Reading a minibinder's interface with a multi-ubiquitin domain-containing protein

The starting design is a 93-residue helical minibinder that lays its second and third helices against the strands and loops of its target, a multi-ubiquitin domain-containing protein from the Terrabacteria group. All structures and outcomes here come from computation, not from measured binding.

Target sequence, possibly a single domain: METEKKKSTTLMINGRAREWNDKEISFEELVGLAYPNPPQGSNIEYTITFRRGNGNKPEGSLKAGQSVKVKEGMIFDVTPTDLS

Starting binder: HIDEALVRRQLMGFGLMQFMMVMRDVFDENDDISDESKRLWKEFLKELVVVQDAGDEVATRRLTREYASKLFNSFSPKIKVSLARNVREELAQ

A model of the two together, with the target as the first chain:
């Protein structure tokens, strides 16, 4: 139903614009959006940073199990590190 | 006083992510941005999803330049001062 779409916020994830319909986005959701087909091997650690959009605050980070409230044009970098 | 023509040219020369970072900061720093500017920003972001989903990098670049111009023209003098500062900071990196 069209009228039940609460909020559509456009996020930048690794340089790609994505529409997001919830108030928050989790670490796990961001990883899944950025890397839906993870490389073979099970020893990968992800680092997530985001821009707060305040000129005097350069970055924030999001850790596993955490979520952040979304804002229009919020910028996320999701970086894999192979620990092997 | 700002050199509006210079700031506009510098903004229009930015790549997508430079543009995004500058606009994100301008919108976050100012609580008096007009409804027209907010509409243009939302419109840009929605169109960006479409052109990037199509994999059309030429369209993405053209869209960015188009909205850099539209947003610049929509900003009040006060907001243009904020924009100029953020453009200068981005260029210094």
């Amino acid at each position: 139903m069209e009228t039940e779409k609460k909020k559509s916020t456009t996020l930048m994830i690794n340089g790609r614009a994505r529409e997001w319909n919830d108030k928050e986005i989790s670490f796990e959701e961001l990883v899944g959006l950025a890397y839906p087909n993870p490389p073979q091997g099970s020893n990968i650690e992800y680092t997530i940073t985001f821009r707060r959009g305040n000129g005097n605050k350069p970055e924030g980070s999001l850790k596993a199990g955490q979520s952040v409230k979304v804002k229009e044009g919020m910028i996320f970098d999701v970086t894999p590190t192979d620990l092997s | 006083h700002i050199d509006e023509a210079l700031v506009r040219r510098q903004l229009m020369g930015f790549g997508l992510m430079q543009f995004m970072m500058v606009m994100r900061d301008v919108f976050d720093e100012n609580d008096d941005i007009s409804d027209e500017s907010k509409r243009l920003w939302k419109e840009f972001l929605k169109e960006l999803v479409v052109v990037q989903d199509a994999g059309d990098e030429v369209a993405t670049r053209r869209l960015t330049r188009e909205y850099a111009s539209k947003l610049f023209n929509s900003f009040s003098p006060k907001i243009k001062v904020s924009l100029a500062r953020n453009v200068r900071e981005e260029l210094a990196q």

From helix 2, the binder's Met17, Met20 and Met21 cover the target's Met12, Ile75, Gly73 and Arg51. From helix 3, Leu45, Leu48 and Val49 rest on the target's Thr10, Met12, Glu72 and Ala17 to Glu19. Hydrogen bonds and salt bridges surround this patch. Mutations are always in the binder, and each mutant is built on and compared with the incumbent, the best design so far.

What does Leu45Ser do in helix 3? It is predicted to be severely damaging. Leucine packs against the target's Thr10 and Glu72, whereas with serine no reliable complex emerges. A small polar group probably cannot replace that nonpolar bulk.

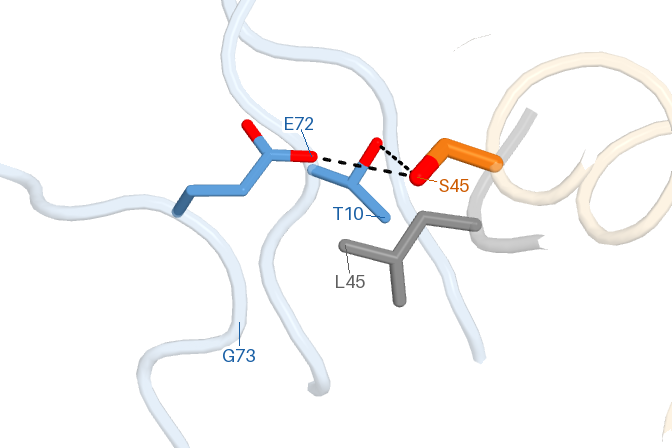
Leu45Ser beside the target's Thr10, Glu72 and Gly73, with the old side chain gray, the new one orange and target residues blue. Each close-up shows one of several predicted models, with close polar atoms joined by dashes; the text goes by what most predictions agree on, which may be fewer bonds.

How does Lys42Ile fare, one turn away? It is predicted to be tolerated, though the incumbent stays. Lysine hydrogen-bonds to the target's Ser8 backbone and forms a salt bridge with Glu72. Isoleucine simply packs on Glu72, and the binder's Val49 leaves the target's Arg18. The lysine's polar links appear replaceable.

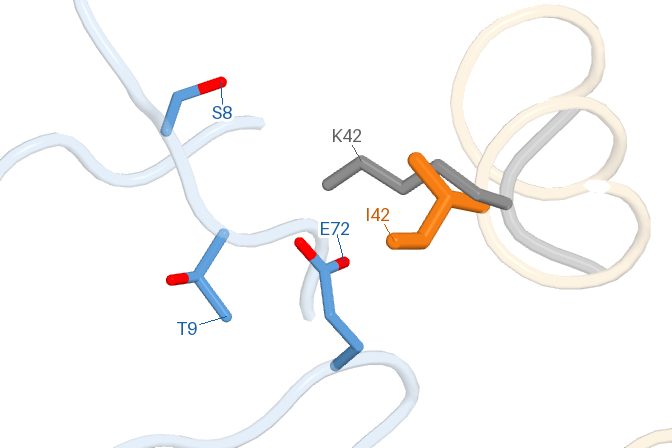
Lys42Ile with the target's Ser8, Thr9 and Glu72.

What follows from Lys46Thr + Gln52Ser? The pair is predicted to be highly damaging, and the binder finds no dependable position. Lys46 pairs with the target's Glu19, while Gln52 hydrogen-bonds to the backbone of Gly15 to Ala17. Shorter side chains may not reach these partners, but the blame cannot be divided.

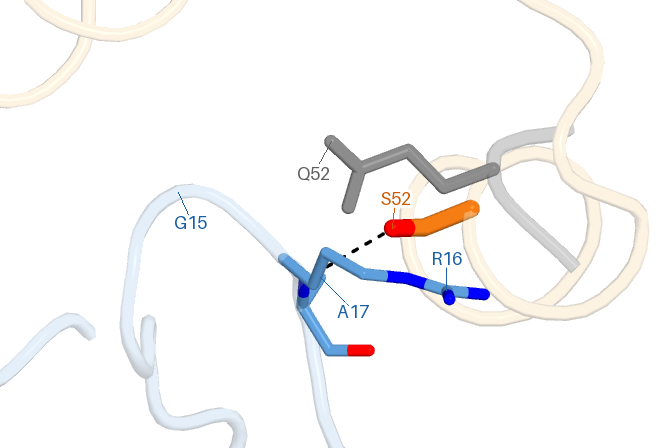
Gln52Ser with the target's Gly15, Arg16 and Ala17.

And Leu45Gly? This is predicted to be severely damaging, again without a credible pose. Glycine offers no side chain to the target's Thr10 and Glu72, and it also tends to destabilize helices.

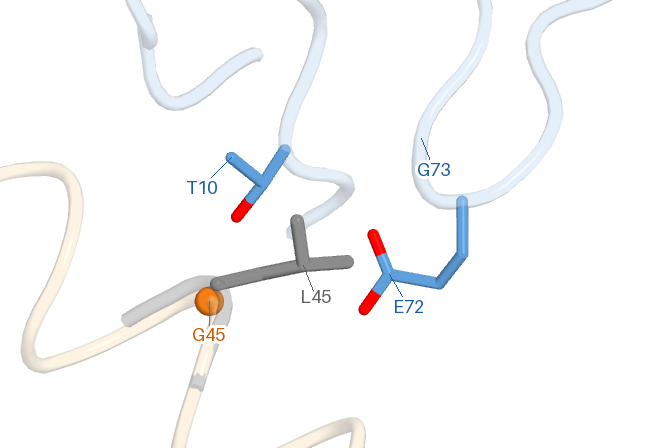
Leu45Gly, laid onto the incumbent's pose, with the target's Thr10, Glu72 and Gly73.

What about Asp28Tyr in helix 2? The substitution is predicted to be very damaging. Aspartate lies against the target's Gly53 and pairs with Lys71; with tyrosine, the binder's placement becomes uncertain. The ring may be too large to sit beside this loop.

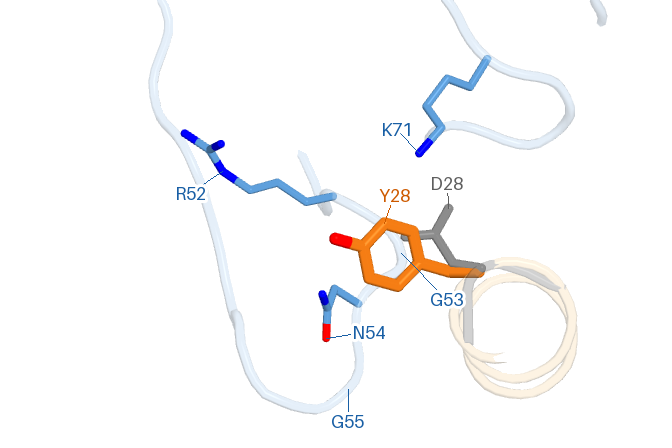
Asp28Tyr, laid onto the incumbent's pose, with the target's Arg52 to Gly55 and Lys71.

Where does Lys42Asn + Val49His lead? It is predicted to be severely damaging, yielding no trustworthy complex. Lys42 reaches the target's Ser8 and Glu72, and Val49 packs along Ala17 to Glu19. Since position 42 accepts isoleucine, the bulkier, more polar histidine is the likelier cause, though neither mutation is isolated.

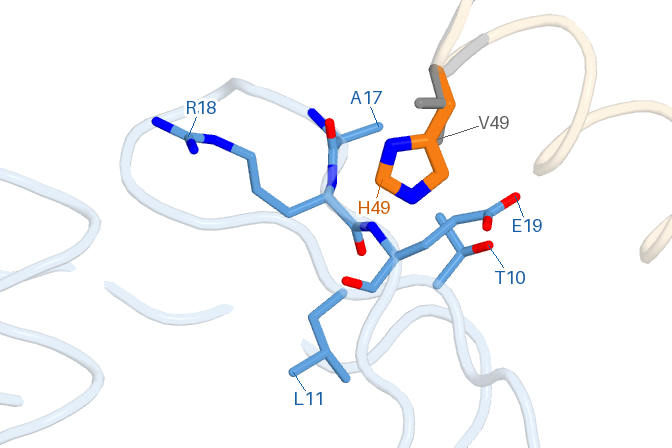
Val49His, laid onto the incumbent's pose, with the target's Thr10, Leu11 and Ala17 to Glu19.

How does Leu16Tyr + Glu29Gln compare? This mutant is predicted to be highly damaging and has no well-defined pose. Leu16 only grazes the target's Met12 and Gly15, and Glu29 has no lasting partner there, so the old contacts do not explain the result.

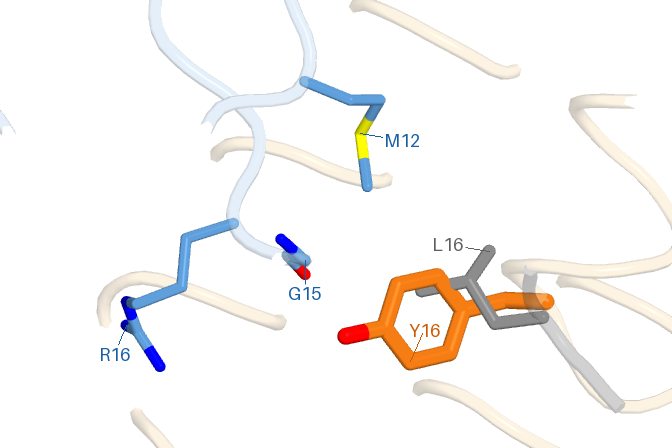
Leu16Tyr, laid onto the incumbent's pose, with the target's Met12, Gly15 and Arg16.

What happens with Met21Tyr + Arg24Val? The pair is predicted to be advantageous and becomes the incumbent. Tyr21 keeps methionine's contact with the target's Arg51 and adds Ile75. Val24 trades arginine's hydrogen bond to the target's Glu72 backbone for packing on Gly73 and Ile75, and the binder's Met20 now reaches Ile75 too. Fuller nonpolar cover of that isoleucine plausibly helps, but neither mutation can claim the gain alone.

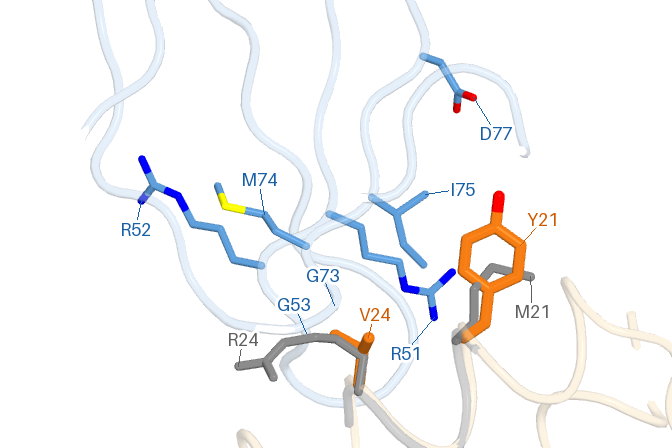
Met21Tyr + Arg24Val with the target's Arg51 to Gly53, Gly73 to Ile75 and Asp77.

What is the effect of Met17Ala? It is predicted to be damaging. Methionine packs on the target's Met12 and Ile75, while alanine makes no persistent contact, and the binder's Val24 loses the target's Gly73. A long nonpolar side chain seems necessary to span this patch.

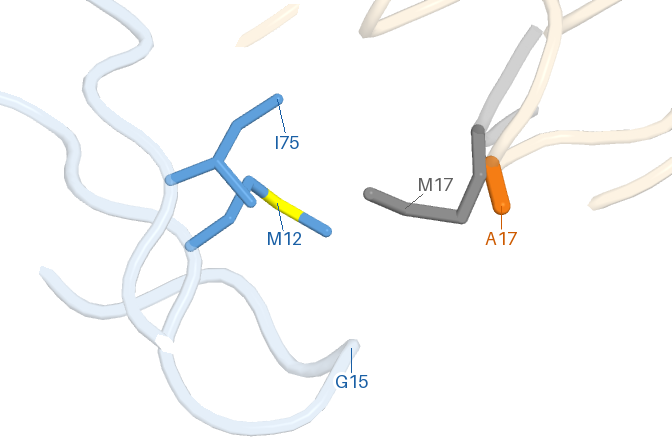
Met17Ala with the target's Met12, Gly15 and Ile75.

How does Asp25Asn turn out? This mutation is predicted to be damaging. The incumbent's aspartate forms a salt bridge with the target's Arg51, but asparagine merely brushes Arg51 and Gly53. The binder's Met20 and Lys42 also lose their packing on Ile75 and salt bridge to Glu72, respectively. With shape nearly unchanged, the missing charge is the likely cause.

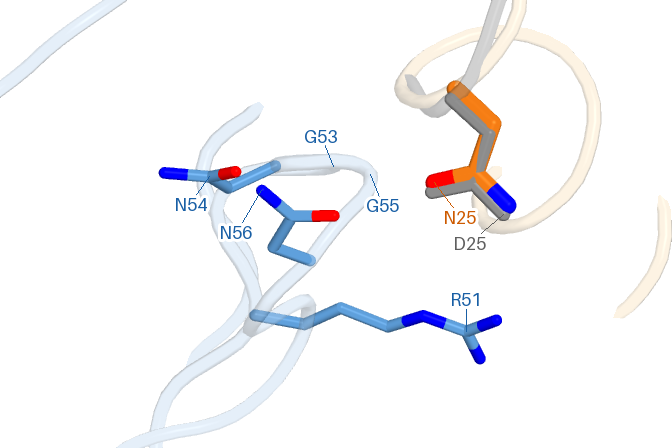
Asp25Asn with the target's Arg51 and Gly53 to Asn56.

What of Leu45Thr? It is predicted to be damaging. Threonine still packs on the target's Thr10 and Glu72, and hydrogen-bonds to the latter, but misses leucine's contact with Gly73. The binder's Trp41 and Lys42 settle against Glu72, while Met20 leaves the target's Ile75. The new contacts apparently cannot make up for a poorer fit.

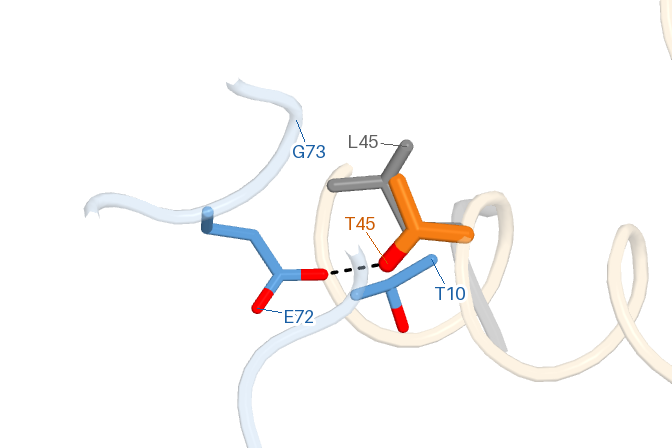
Leu45Thr with the target's Thr10, Glu72 and Gly73.

What does Asp25Asn + Gln93Glu bring? The combination is predicted to be damaging. Asn25 now hydrogen-bonds to the target's Gly55 backbone and Asn56, in place of the Arg51 salt bridge. Binder position 93 has no steady contact either way. As with Asp25Asn alone, lost charge probably accounts for the decline.

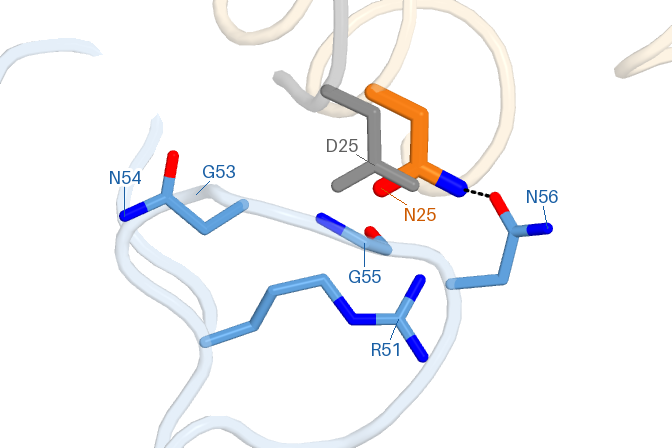
Asp25Asn in the double mutant, with the target's Arg51 and Gly53 to Asn56.

And Lys42Arg + Glu89Asp? These are predicted to be tolerated, and the incumbent stands. Arginine reproduces lysine's links to the target's Ser8 and Glu72. In helix 5, Asp89 gives up glutamate's faint touch on the target's Gly55. The binder's Met20 and Val24 slip off Gly73 with no evident net cost.

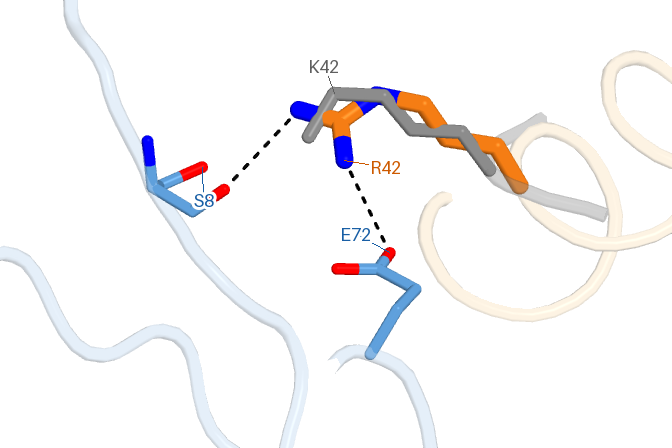
Lys42Arg with the target's Ser8 and Glu72.

How does Asp28Gly play out? It is predicted to be advantageous and is carried forward. Glycine surrenders the salt bridge to the target's Lys71 and only skims that residue and Gly53 to Gly55, while the binder's Val24 gains packing on Arg51. Taken with the tyrosine result, this suggests that room beside the loop matters more than the charge pair.

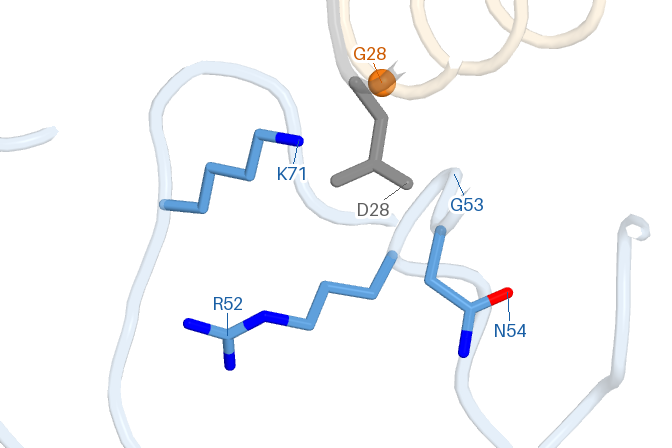
Asp28Gly with the target's Arg52 to Asn54 and Lys71.

What comes of Leu16Ala? It is predicted to be severely damaging. Leucine's light contact with the target's Met12 and Gly15 disappears, and the binder's Met17 loses the target's Ile75. These changes seem small for such an effect. Leu16 may support the binder's own packing in a way that neither alanine nor tyrosine can.

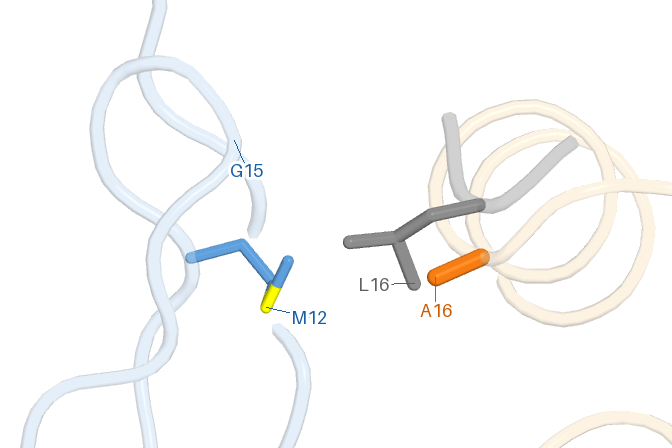
Leu16Ala with the target's Met12 and Gly15.

What does Leu45Phe do? The mutation is predicted to be highly damaging. Phenylalanine touches the same target residues as leucine: Thr10, Glu72 and Gly73. Elsewhere, the binder's Leu16 gains Met12 and Asp53 pairs with Arg16, but its Met17, Val24 and Val49 lose the target's Met12, Arg52 and Arg18, respectively. The ring probably shifts both helices, so this site seems sensitive to excess bulk as well as too little.

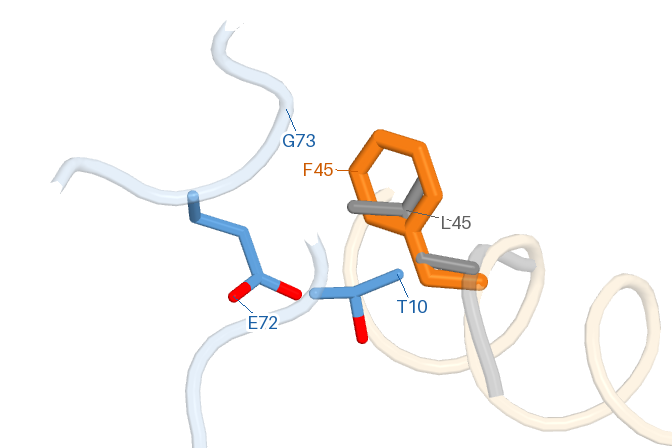
Leu45Phe with the target's Thr10, Glu72 and Gly73.

The best design overall carries Met21Tyr + Arg24Val + Asp28Gly. It is predicted to be greatly advantageous over the start, with a confidently modelled interface in which the binder's Asp25, Asn86 and Glu89 also engage the target's Lys57.

Final binder: HIDEALVRRQLMGFGLMQFMYVMVDVFGENDDISDESKRLWKEFLKELVVVQDAGDEVATRRLTREYASKLFNSFSPKIKVSLARNVREELAQ

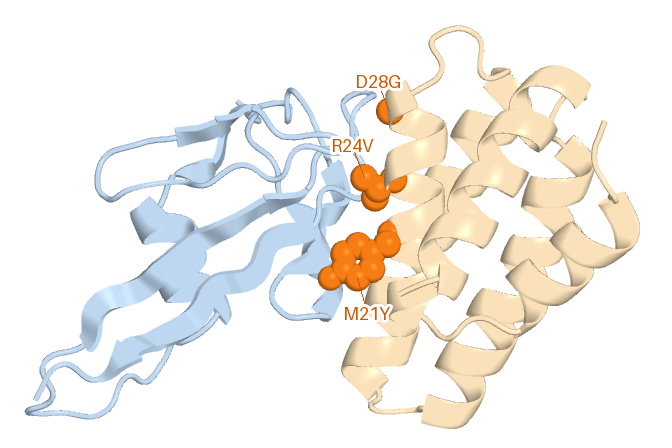
The final complex, with the target pale blue, the binder pale orange and side chains that differ from the start as orange spheres.

The predictions favor a binder that covers the target's Met12, Gly73 and Ile75 with nonpolar side chains, here Met17, Met20, Tyr21 and Val24, with Leu48 bridging Met12 and Ala17. They favor leucine at binder positions 16 and 45, a negative charge at 25 facing the target's Arg51 and Lys57, and glycine at 28 beside the Gly53 loop. Val49 and Gln52 along the target's Gly15 to Arg18, and Lys46, are best retained, although the evidence comes only from paired mutations. Binder position 42 accepts lysine, arginine or isoleucine. The predictions argue against shortening 16 or 17, neutralizing 25, placing a ring at 28, or putting anything smaller or bulkier than leucine at 45.